# Mutating a minibinder against a clostridial XRE-family regulator

The target is a transcriptional regulator from Clostridia that contains an XRE-family helix-turn-helix domain.

Target sequence: MNIGEKIKKLRLQKMLTQEQLAYALGVSVQSVSRWESGVNYPDITMLPLIAKLFNVTTDYLLDVEGEKNTAKLLKTVETIEVQSKKEAEELLAKFKAERFPVLKDYSITESNGKYILELTKEFNVDLNNVKFDK

Starting binder: SARIEIDLEARPGGGPIEFFRILVFKTPRGLRLFLEHDGVVEELSPDLVPENVYDTDLLAMRVVKWIFERRNQ

Co-folded model of the target and the binder:
Amino acid sequence: MNIGEKIKKLRLQKMLTQEQLAYALGVSVQSVSRWESGVNYPDITMLPLIAKLFNVTTDYLLDVEGEKNTAKLLKTVETIEVQSKKEAEELLAKFKAERFPVLKDYSITESNGKYILELTKEFNVDLNNVKFDK
Amino acid sequence: SARIEIDLEARPGGGPIEFFRILVFKTPRGLRLFLEHDGVVEELSPDLVPENVYDTDLLAMRVVKWIFERRNQ
């Protein structure tokens, strides 16, 4: 897929007309039309602007080998069943004291003589740069 | 409700950011793992679930690896 085809696809995904895209980039609609049809390529100075507008990398637009996959862990909700209120409160106190991940919310509910602890934890960490198990 | 829910974002190949939700449910037959993306839910192999189901970092990493490997096909 050439850069013009990628620009068209990205524009349609955002539900923009060629005129709206041209306005956002500060270029003529004819420039956008020529890029998307493959008649012209965007000037090299336009690539960072196009990438920023569509929230993609310039390597993605250029189809450069070595495309980087990235991911971020945002938050978790964990549900833990325990047998006593004391156990639930002790476990909750442990998670409240931890500096990471941040405990954003919690609940303790009783059902049938058991206690259900629900924990919402905020991470907001890159998975590409985090080492697990080793 | 789900035993574990994980929200993540991913950028396959430097492209647009996509949002995923990982869900682990306890059933009488064992744990089941689901991936929600763009309103579609698909079941994944429970082999991706760590021995400690609350090791959510490891679970997230395994599912992310699975997502990216599928995209390379």

All structures and mutation effects here are computed predictions, not measurements.

## 1. E5L and G13N

Binder Glu5 pairs its backbone with target Val77, and the backbone of loop residue Gly13 hydrogen-bonds to target Asn69. Is this mutant predicted to bind better or worse than the starting design?

Better, and both mutations are carried forward. The binder's first strand slides two residues along the target, pairing Leu5 with target Thr79 and Arg3 with target Glu81. Asn13 hydrogen-bonds to the backbone of target Asn69 and Thr70. Its amide may anchor the new alignment, though neither mutation is tested alone.

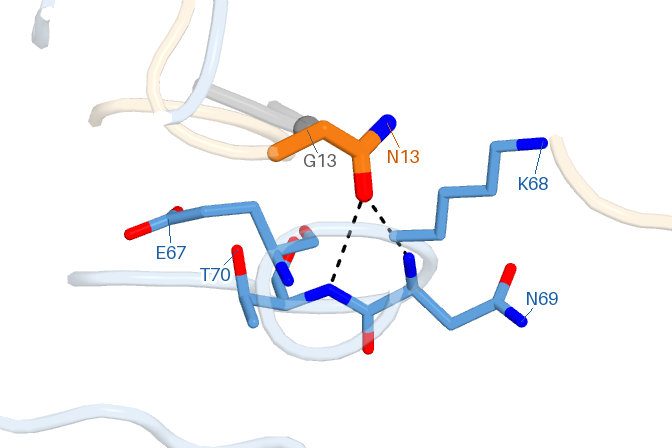
G13N near target Lys68, Asn69 and Thr70, with the old binder laid onto the new pose (old side chain gray, new orange, target blue). Only one of the repeated predictions is pictured each time, with dashes for its possible hydrogen bonds; the description keeps to bonds found in a majority of the models.

## 2. S1Y, R11L, P12H and R62F

Binder Arg11 hydrogen-bonds to target Asn55, and Arg62 rests against target Phe132; Ser1 and Pro12 only graze the target. Is predicted binding worse than for the best design so far?

No, the two are comparable. Leu11 loses the Asn55 bonds but keeps its backbone pairing with target Lys72, and Phe62 still meets Phe132. The Asn55 bonds appear dispensable.

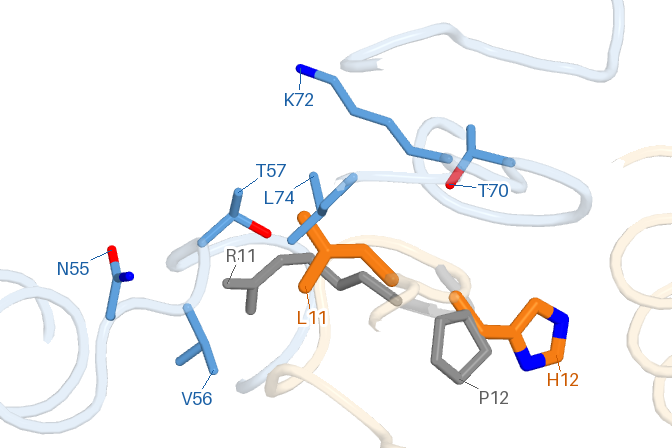
R11L and P12H with target Asn55, Thr70, Lys72 and Leu74.

## 3. E9F, G15L, Y54V and V64L

Binder Glu9 pairs with target Leu74 and Lys75, while Gly15 makes little contact. Tyr54 meets target Ile80, Val82 and Leu91, and Val64 meets target Leu73 and Leu127. How is the computed favourability of binding affected?

It is essentially unaffected. Phe9 and Leu64 preserve their predecessors' contacts, Leu15 reaches target Tyr60, and Val54 retains only Leu91. Gains and losses may cancel.

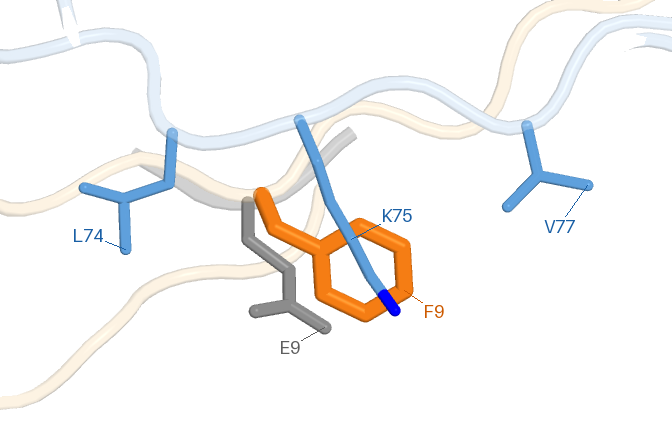
E9F beside target Leu74, Lys75 and Val77.

## 4. D57S and A60S

In the binder's helix, Asp57 forms a salt bridge with target Lys121 but lies near target Glu78 and Glu98. Ala60 brushes target Leu73 and Thr76. What happens to predicted affinity?

It holds steady. Ser57 hydrogen-bonds to Lys121, and Ser60 makes only light contact. Relief from the nearby negative charges may offset the lost salt bridge.

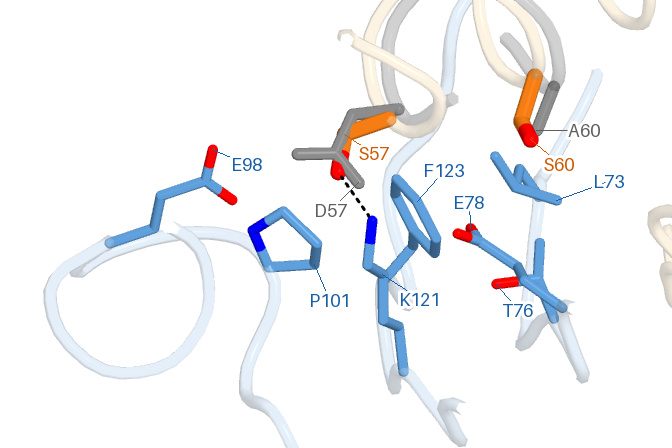
D57S and A60S near target Leu73, Glu78, Glu98 and Lys121.

## 5. I6T, D7N, A10V and R11H

Along the binder's first strand, Ile6 contacts target Thr76 and Glu78, Asp7 pairs with target Val77, Ala10 skims the surface, and Arg11 bonds to target Asn55. Should we expect better or worse binding than from the best design so far?

Neither; the prediction is about the same. Thr6 and Asn7 keep the same partners, while His11 loses Asn55 but stays paired with target Lys72. Backbone hydrogen bonds need no particular side chain, which probably explains the tolerance.

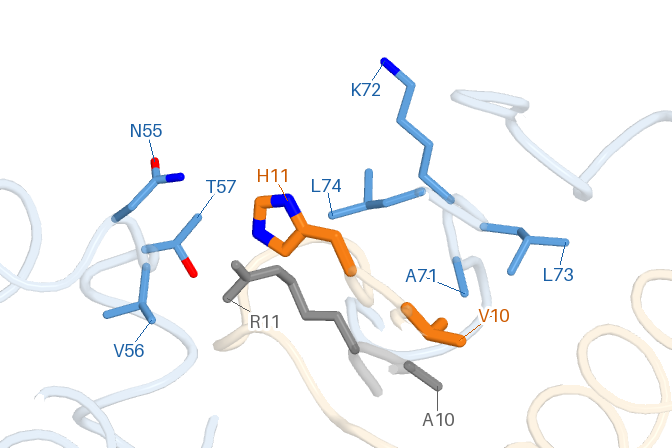
R11H and A10V with target Asn55, Lys72, Leu73 and Leu74.

## 6. E9G and A10S

Binder Glu9 pairs with target Leu74 and Lys75 and leans against the latter, while Ala10 has only glancing contacts. Is this mutant modelled as a worse binder?

No, it is comparable. Gly9 loses the packing but keeps the backbone pairing, and Ser10 hydrogen-bonds to the backbone of target Lys72. Position 9 seems to contribute mainly through its backbone.

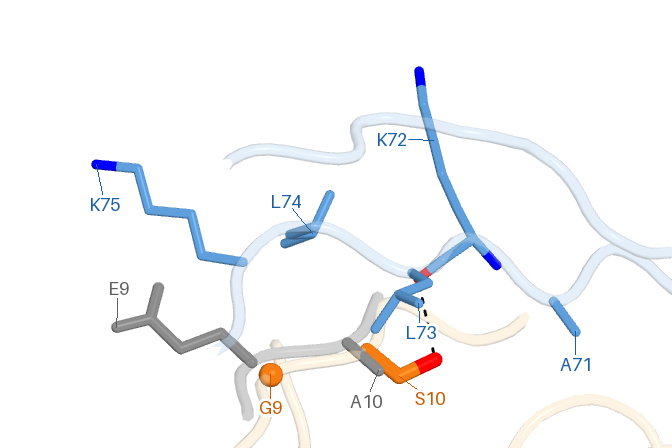
E9G and A10S alongside target Lys72, Leu74 and Lys75.

## 7. L5F, I6H, L8V and A60R

Binder Leu5 pairs with target Thr79, Ile6 meets target Thr76 and Glu78, and Leu8 sits against target Leu73, which Ala60 just brushes. How does the predicted favourability of binding respond?

It drops sharply. Phe5 stays paired, His6 keeps only Glu78, and Val8 moves to Thr76. Arg60 gains a salt bridge to Glu78 but approaches the positive target Lys121, and binder Asn13 loses hydrogen bonds to target Thr70. A long, charged residue may fit poorly at position 60, although the strand mutations could share the blame.

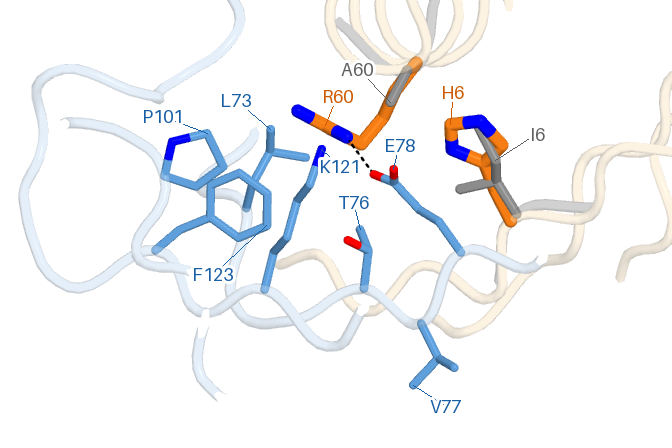
A60R and I6H among target Thr76, Glu78, Lys121 and Phe123.

## 8. L5R and D57A

Binder Leu5 pairs with target Thr79. Asp57 bridges to target Lys121 and contacts target Phe95, Pro101 and Phe123. How does predicted affinity change?

It stays about level. Arg5 adds a hydrogen bond to Thr79, and Ala57 still meets Pro101 and Phe123. As in mutant 4, the salt bridge looks expendable, perhaps because repulsion from neighbouring acids disappears with it.

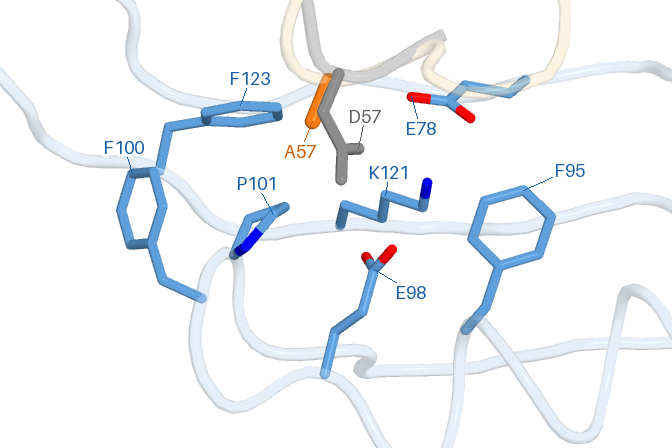
D57A near target Phe95, Pro101, Lys121 and Phe123.

## 9. L8K, N13D, R62K and K65Q

Binder Leu8 contacts target Leu73, Asn13 bonds to target Asn69 and Thr70, and Arg62 touches target Phe132. Lys65 hydrogen-bonds to the backbone of target Leu127, Asn128 and Val130. Is predicted binding better or worse than for the best design so far?

Far worse. Lys8 still reaches Leu73, but Asp13 loses the hydrogen bonds, and Lys62 and Gln65 find no lasting partner. Unlike asparagine, aspartate has no side-chain donor for backbone carbonyls. That is a plausible cause, as are the lost helix contacts and the new charge beside Leu73.

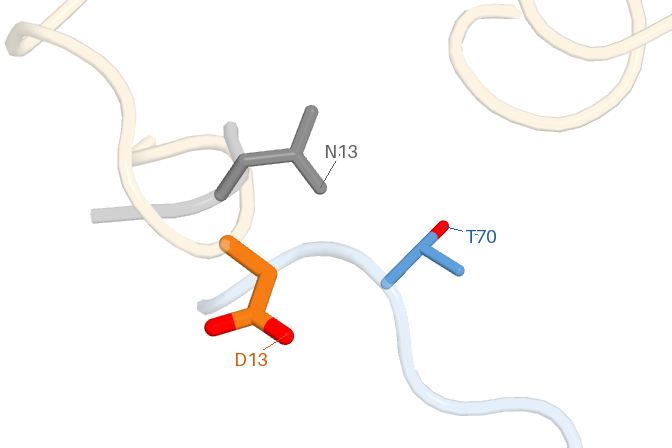
N13D beside target Thr70, with the old binder laid onto the new pose.

## 10. A10S and A60I

Binder Ala10 grazes target Lys72 through Leu74, and Ala60 lightly meets target Leu73 and Thr76. Is this mutant predicted to bind worse than the best design so far?

Yes, much worse. Ile60 presses against target Leu73 and Leu127, Ser10 bonds to the backbone of target Thr70, and the strand slips back toward its starting alignment. Since A10S is tolerated in mutant 6, the likelier cause is isoleucine's bulk displacing the binder.

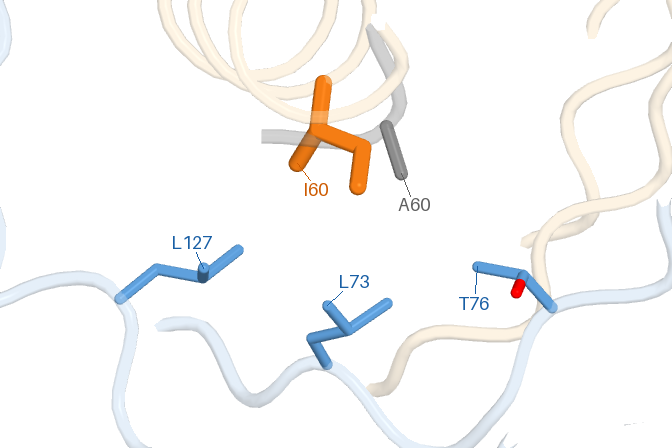
A60I with target Leu73, Thr76 and Leu127.

## 11. L5M and Y54W

Binder Leu5 pairs with target Thr79, and loop residue Tyr54 covers target Ile80, Val82 and Leu91. What is the effect on the computed favourability of binding?

There is little change. Met5 adds side-chain contact with Thr79, and Trp54 covers the same hydrophobic patch. The larger ring apparently offers no advantage.

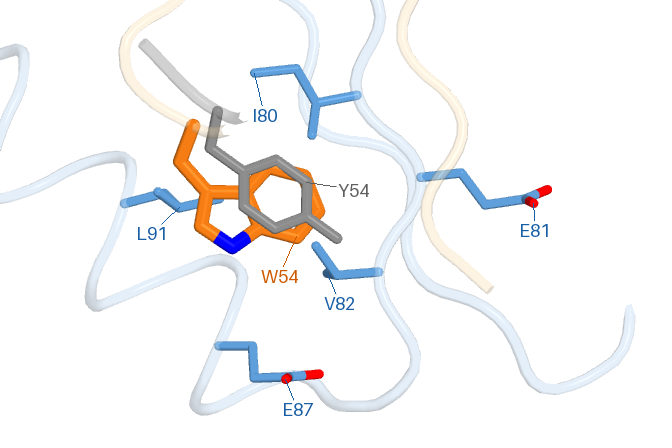
Y54W against target Ile80, Val82 and Leu91.

## 12. R11Q and Y54F

Binder Arg11 bonds to both the side chain and the backbone of target Asn55, while Tyr54 lies against target Ile80, Val82 and Leu91. What does predicted affinity do?

It holds steady. Gln11 keeps the bond to the Asn55 backbone, and Phe54 keeps the hydrophobic contacts, suggesting that tyrosine's hydroxyl is unnecessary.

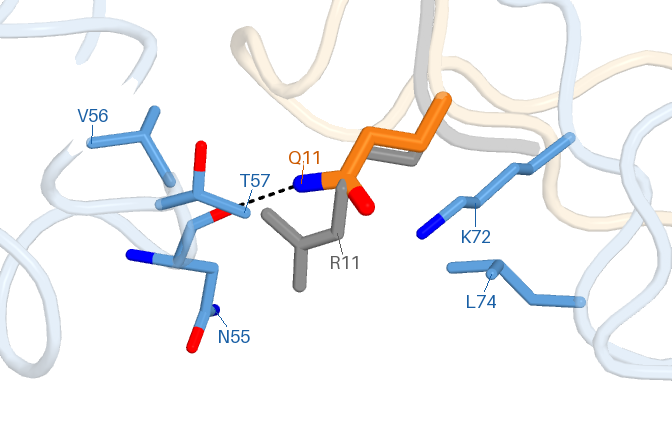
R11Q near target Asn55, Lys72 and Leu74.

## 13. L5E, P12S, N13G and D57S

Binder Leu5 pairs with target Thr79, Pro12 grazes target Thr70, Asn13 bonds to target Asn69 and Thr70, and Asp57 bridges to target Lys121. Is the mutant expected to bind better or worse than the best design so far?

Worse. With the starting residues restored at positions 5 and 13, the original alignment returns: Glu5 pairs with target Val77, and Gly13 bonds only to Asn69. Ser57 makes scant contact. D57S is tolerated in mutant 4, so the reversions are the likelier cause, though P12S may contribute.

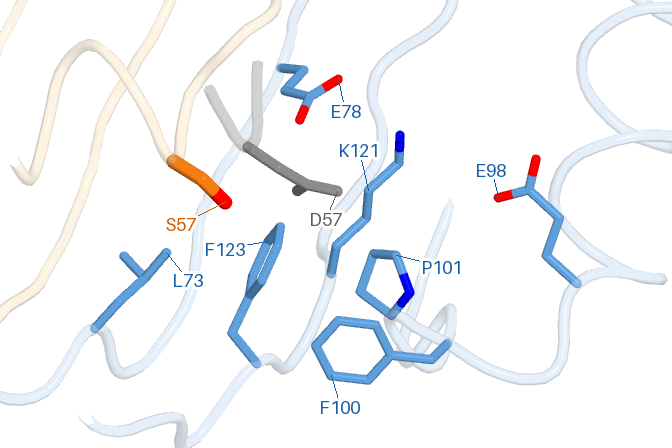
D57S with target Leu73, Lys121 and Phe123.

## 14. A2I, P12F, I17T and A60S

Binder Ile17, in a loop, rests against target Leu74. Ala2 only skims target Glu81, as Pro12 does target Thr70 and Ala60 does target Leu73 and Thr76. Is predicted binding worse than for the best design so far?

No, it is better, and all four mutations are carried forward. Phe12 settles against target Ala71, and binder Phe68 gains contact with target Asn69 and Thr70. Ile2 has no consistent partner, while Thr17 and Ser60 touch the target only lightly. Fuller packing around Phe12 may explain the gain, but no mutant isolates it.

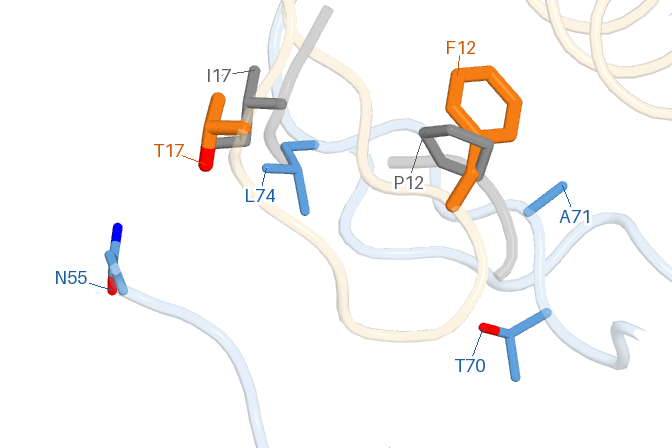
I17T and P12F near target Asn55, Thr70, Ala71 and Leu74.

## 15. E69A and N72G

Binder Glu69 and Asn72 lie late in the helix, without persistent target contacts. How is the modelled favourability of binding affected?

It is about the same as for mutant 14. Neither new residue engages the target, which probably explains the result. Elsewhere, binder Arg62 trades target Phe132 for a salt bridge with target Asp133, and binder Lys65 loses some hydrogen bonds.

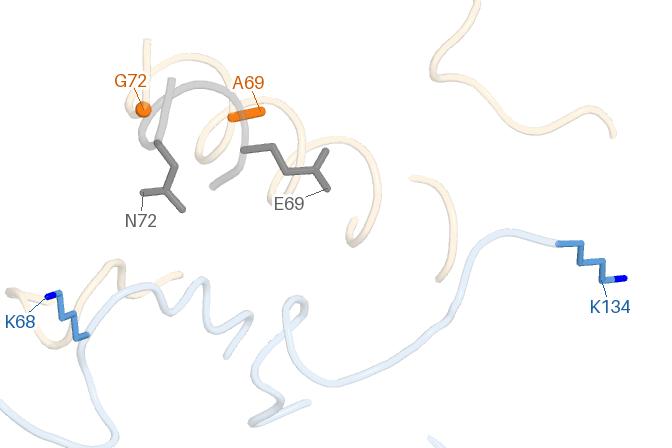
N72G and E69A with target Lys68 and Lys134.

## 16. R11I and F12L

Binder Arg11 now pairs with target Lys72 and lies against target Leu74, while Phe12 contacts target Ala71. What happens to predicted affinity?

It stays level. Ile11 and Leu12 preserve those contacts, so a hydrophobic side chain without a ring seems sufficient at position 12.

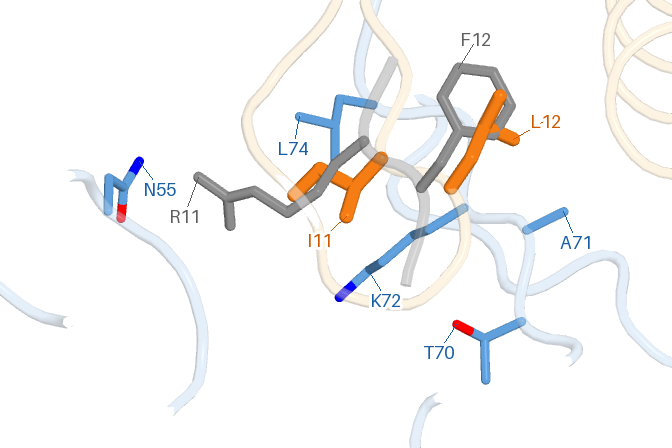
R11I and F12L beside target Ala71, Lys72 and Leu74.

## 17. R11Q and E69N

Binder Arg11 meets target Lys72 and Leu74, whereas Glu69 has no regular target partner. Is this mutant predicted to bind better or worse than the best design so far?

Neither; it is about the same. Gln11 keeps those contacts, and binder Asn69 remains unengaged. Binder Lys65 again loses its bonds to target Leu127 and Asn128, so their loss alone is unlikely to explain mutant 9.

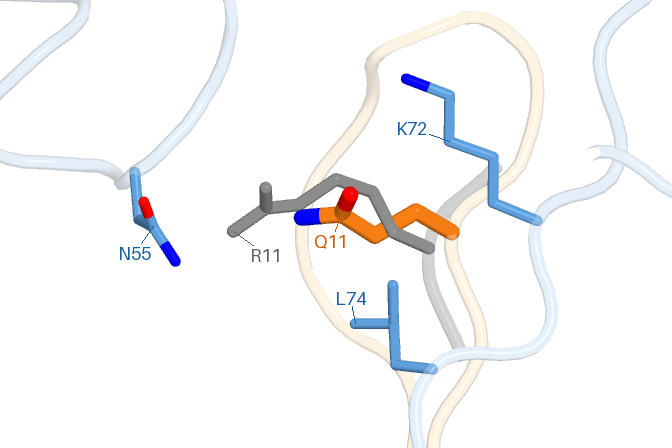
R11Q with target Asn55, Lys72 and Leu74.

## What this target wants from a binder

The best design overall is mutant 14, predicted to bind far better than the start. It carries A2I, E5L, P12F, G13N, I17T and A60S.

Final binder: SIRILIDLEARFNGGPTEFFRILVFKTPRGLRLFLEHDGVVEELSPDLVPENVYDTDLLSMRVVKWIFERRNQ

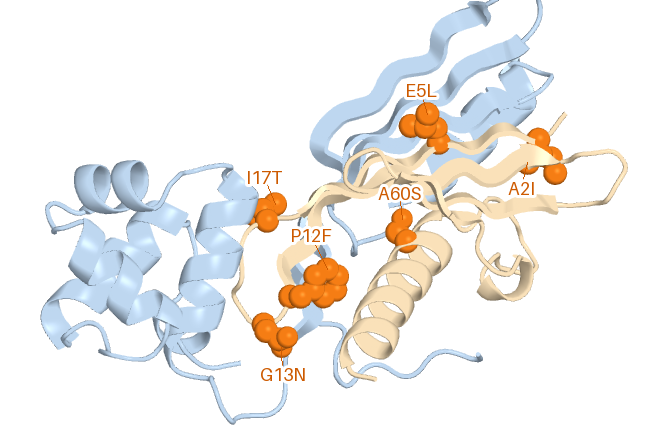
The final complex, with the target pale blue, the binder pale orange and side chains that differ from the start as orange spheres.

The predictions favor a binder strand whose residues 3 to 13 pair with the target backbone from Glu81 to Thr70. Asn13, a hydrogen-bond donor, appears to secure one end, beside a hydrophobic residue at 12 that meets target Ala71. Positions 9 and 11 accept varied side chains, and position 5 accepts leucine, methionine or arginine.

They also favor keeping the target's hydrophobic surfaces covered. Binder Leu8 and Val64 meet target Leu73, binder Met61 meets target Phe123, Leu127 and Phe132, and an aromatic residue at 54 spans target Ile80, Val82 and Leu91, although valine is tolerated in one combination. Binder Lys65 donates hydrogen bonds to the target backbone, while position 57 needs no charge.

The predictions favor a small residue, alanine or serine, at 60. They argue against arginine or isoleucine there, against glycine or aspartate at 13 and, less certainly, against replacing Leu8 or Lys65. Each of these warnings rests on mutants with several changes.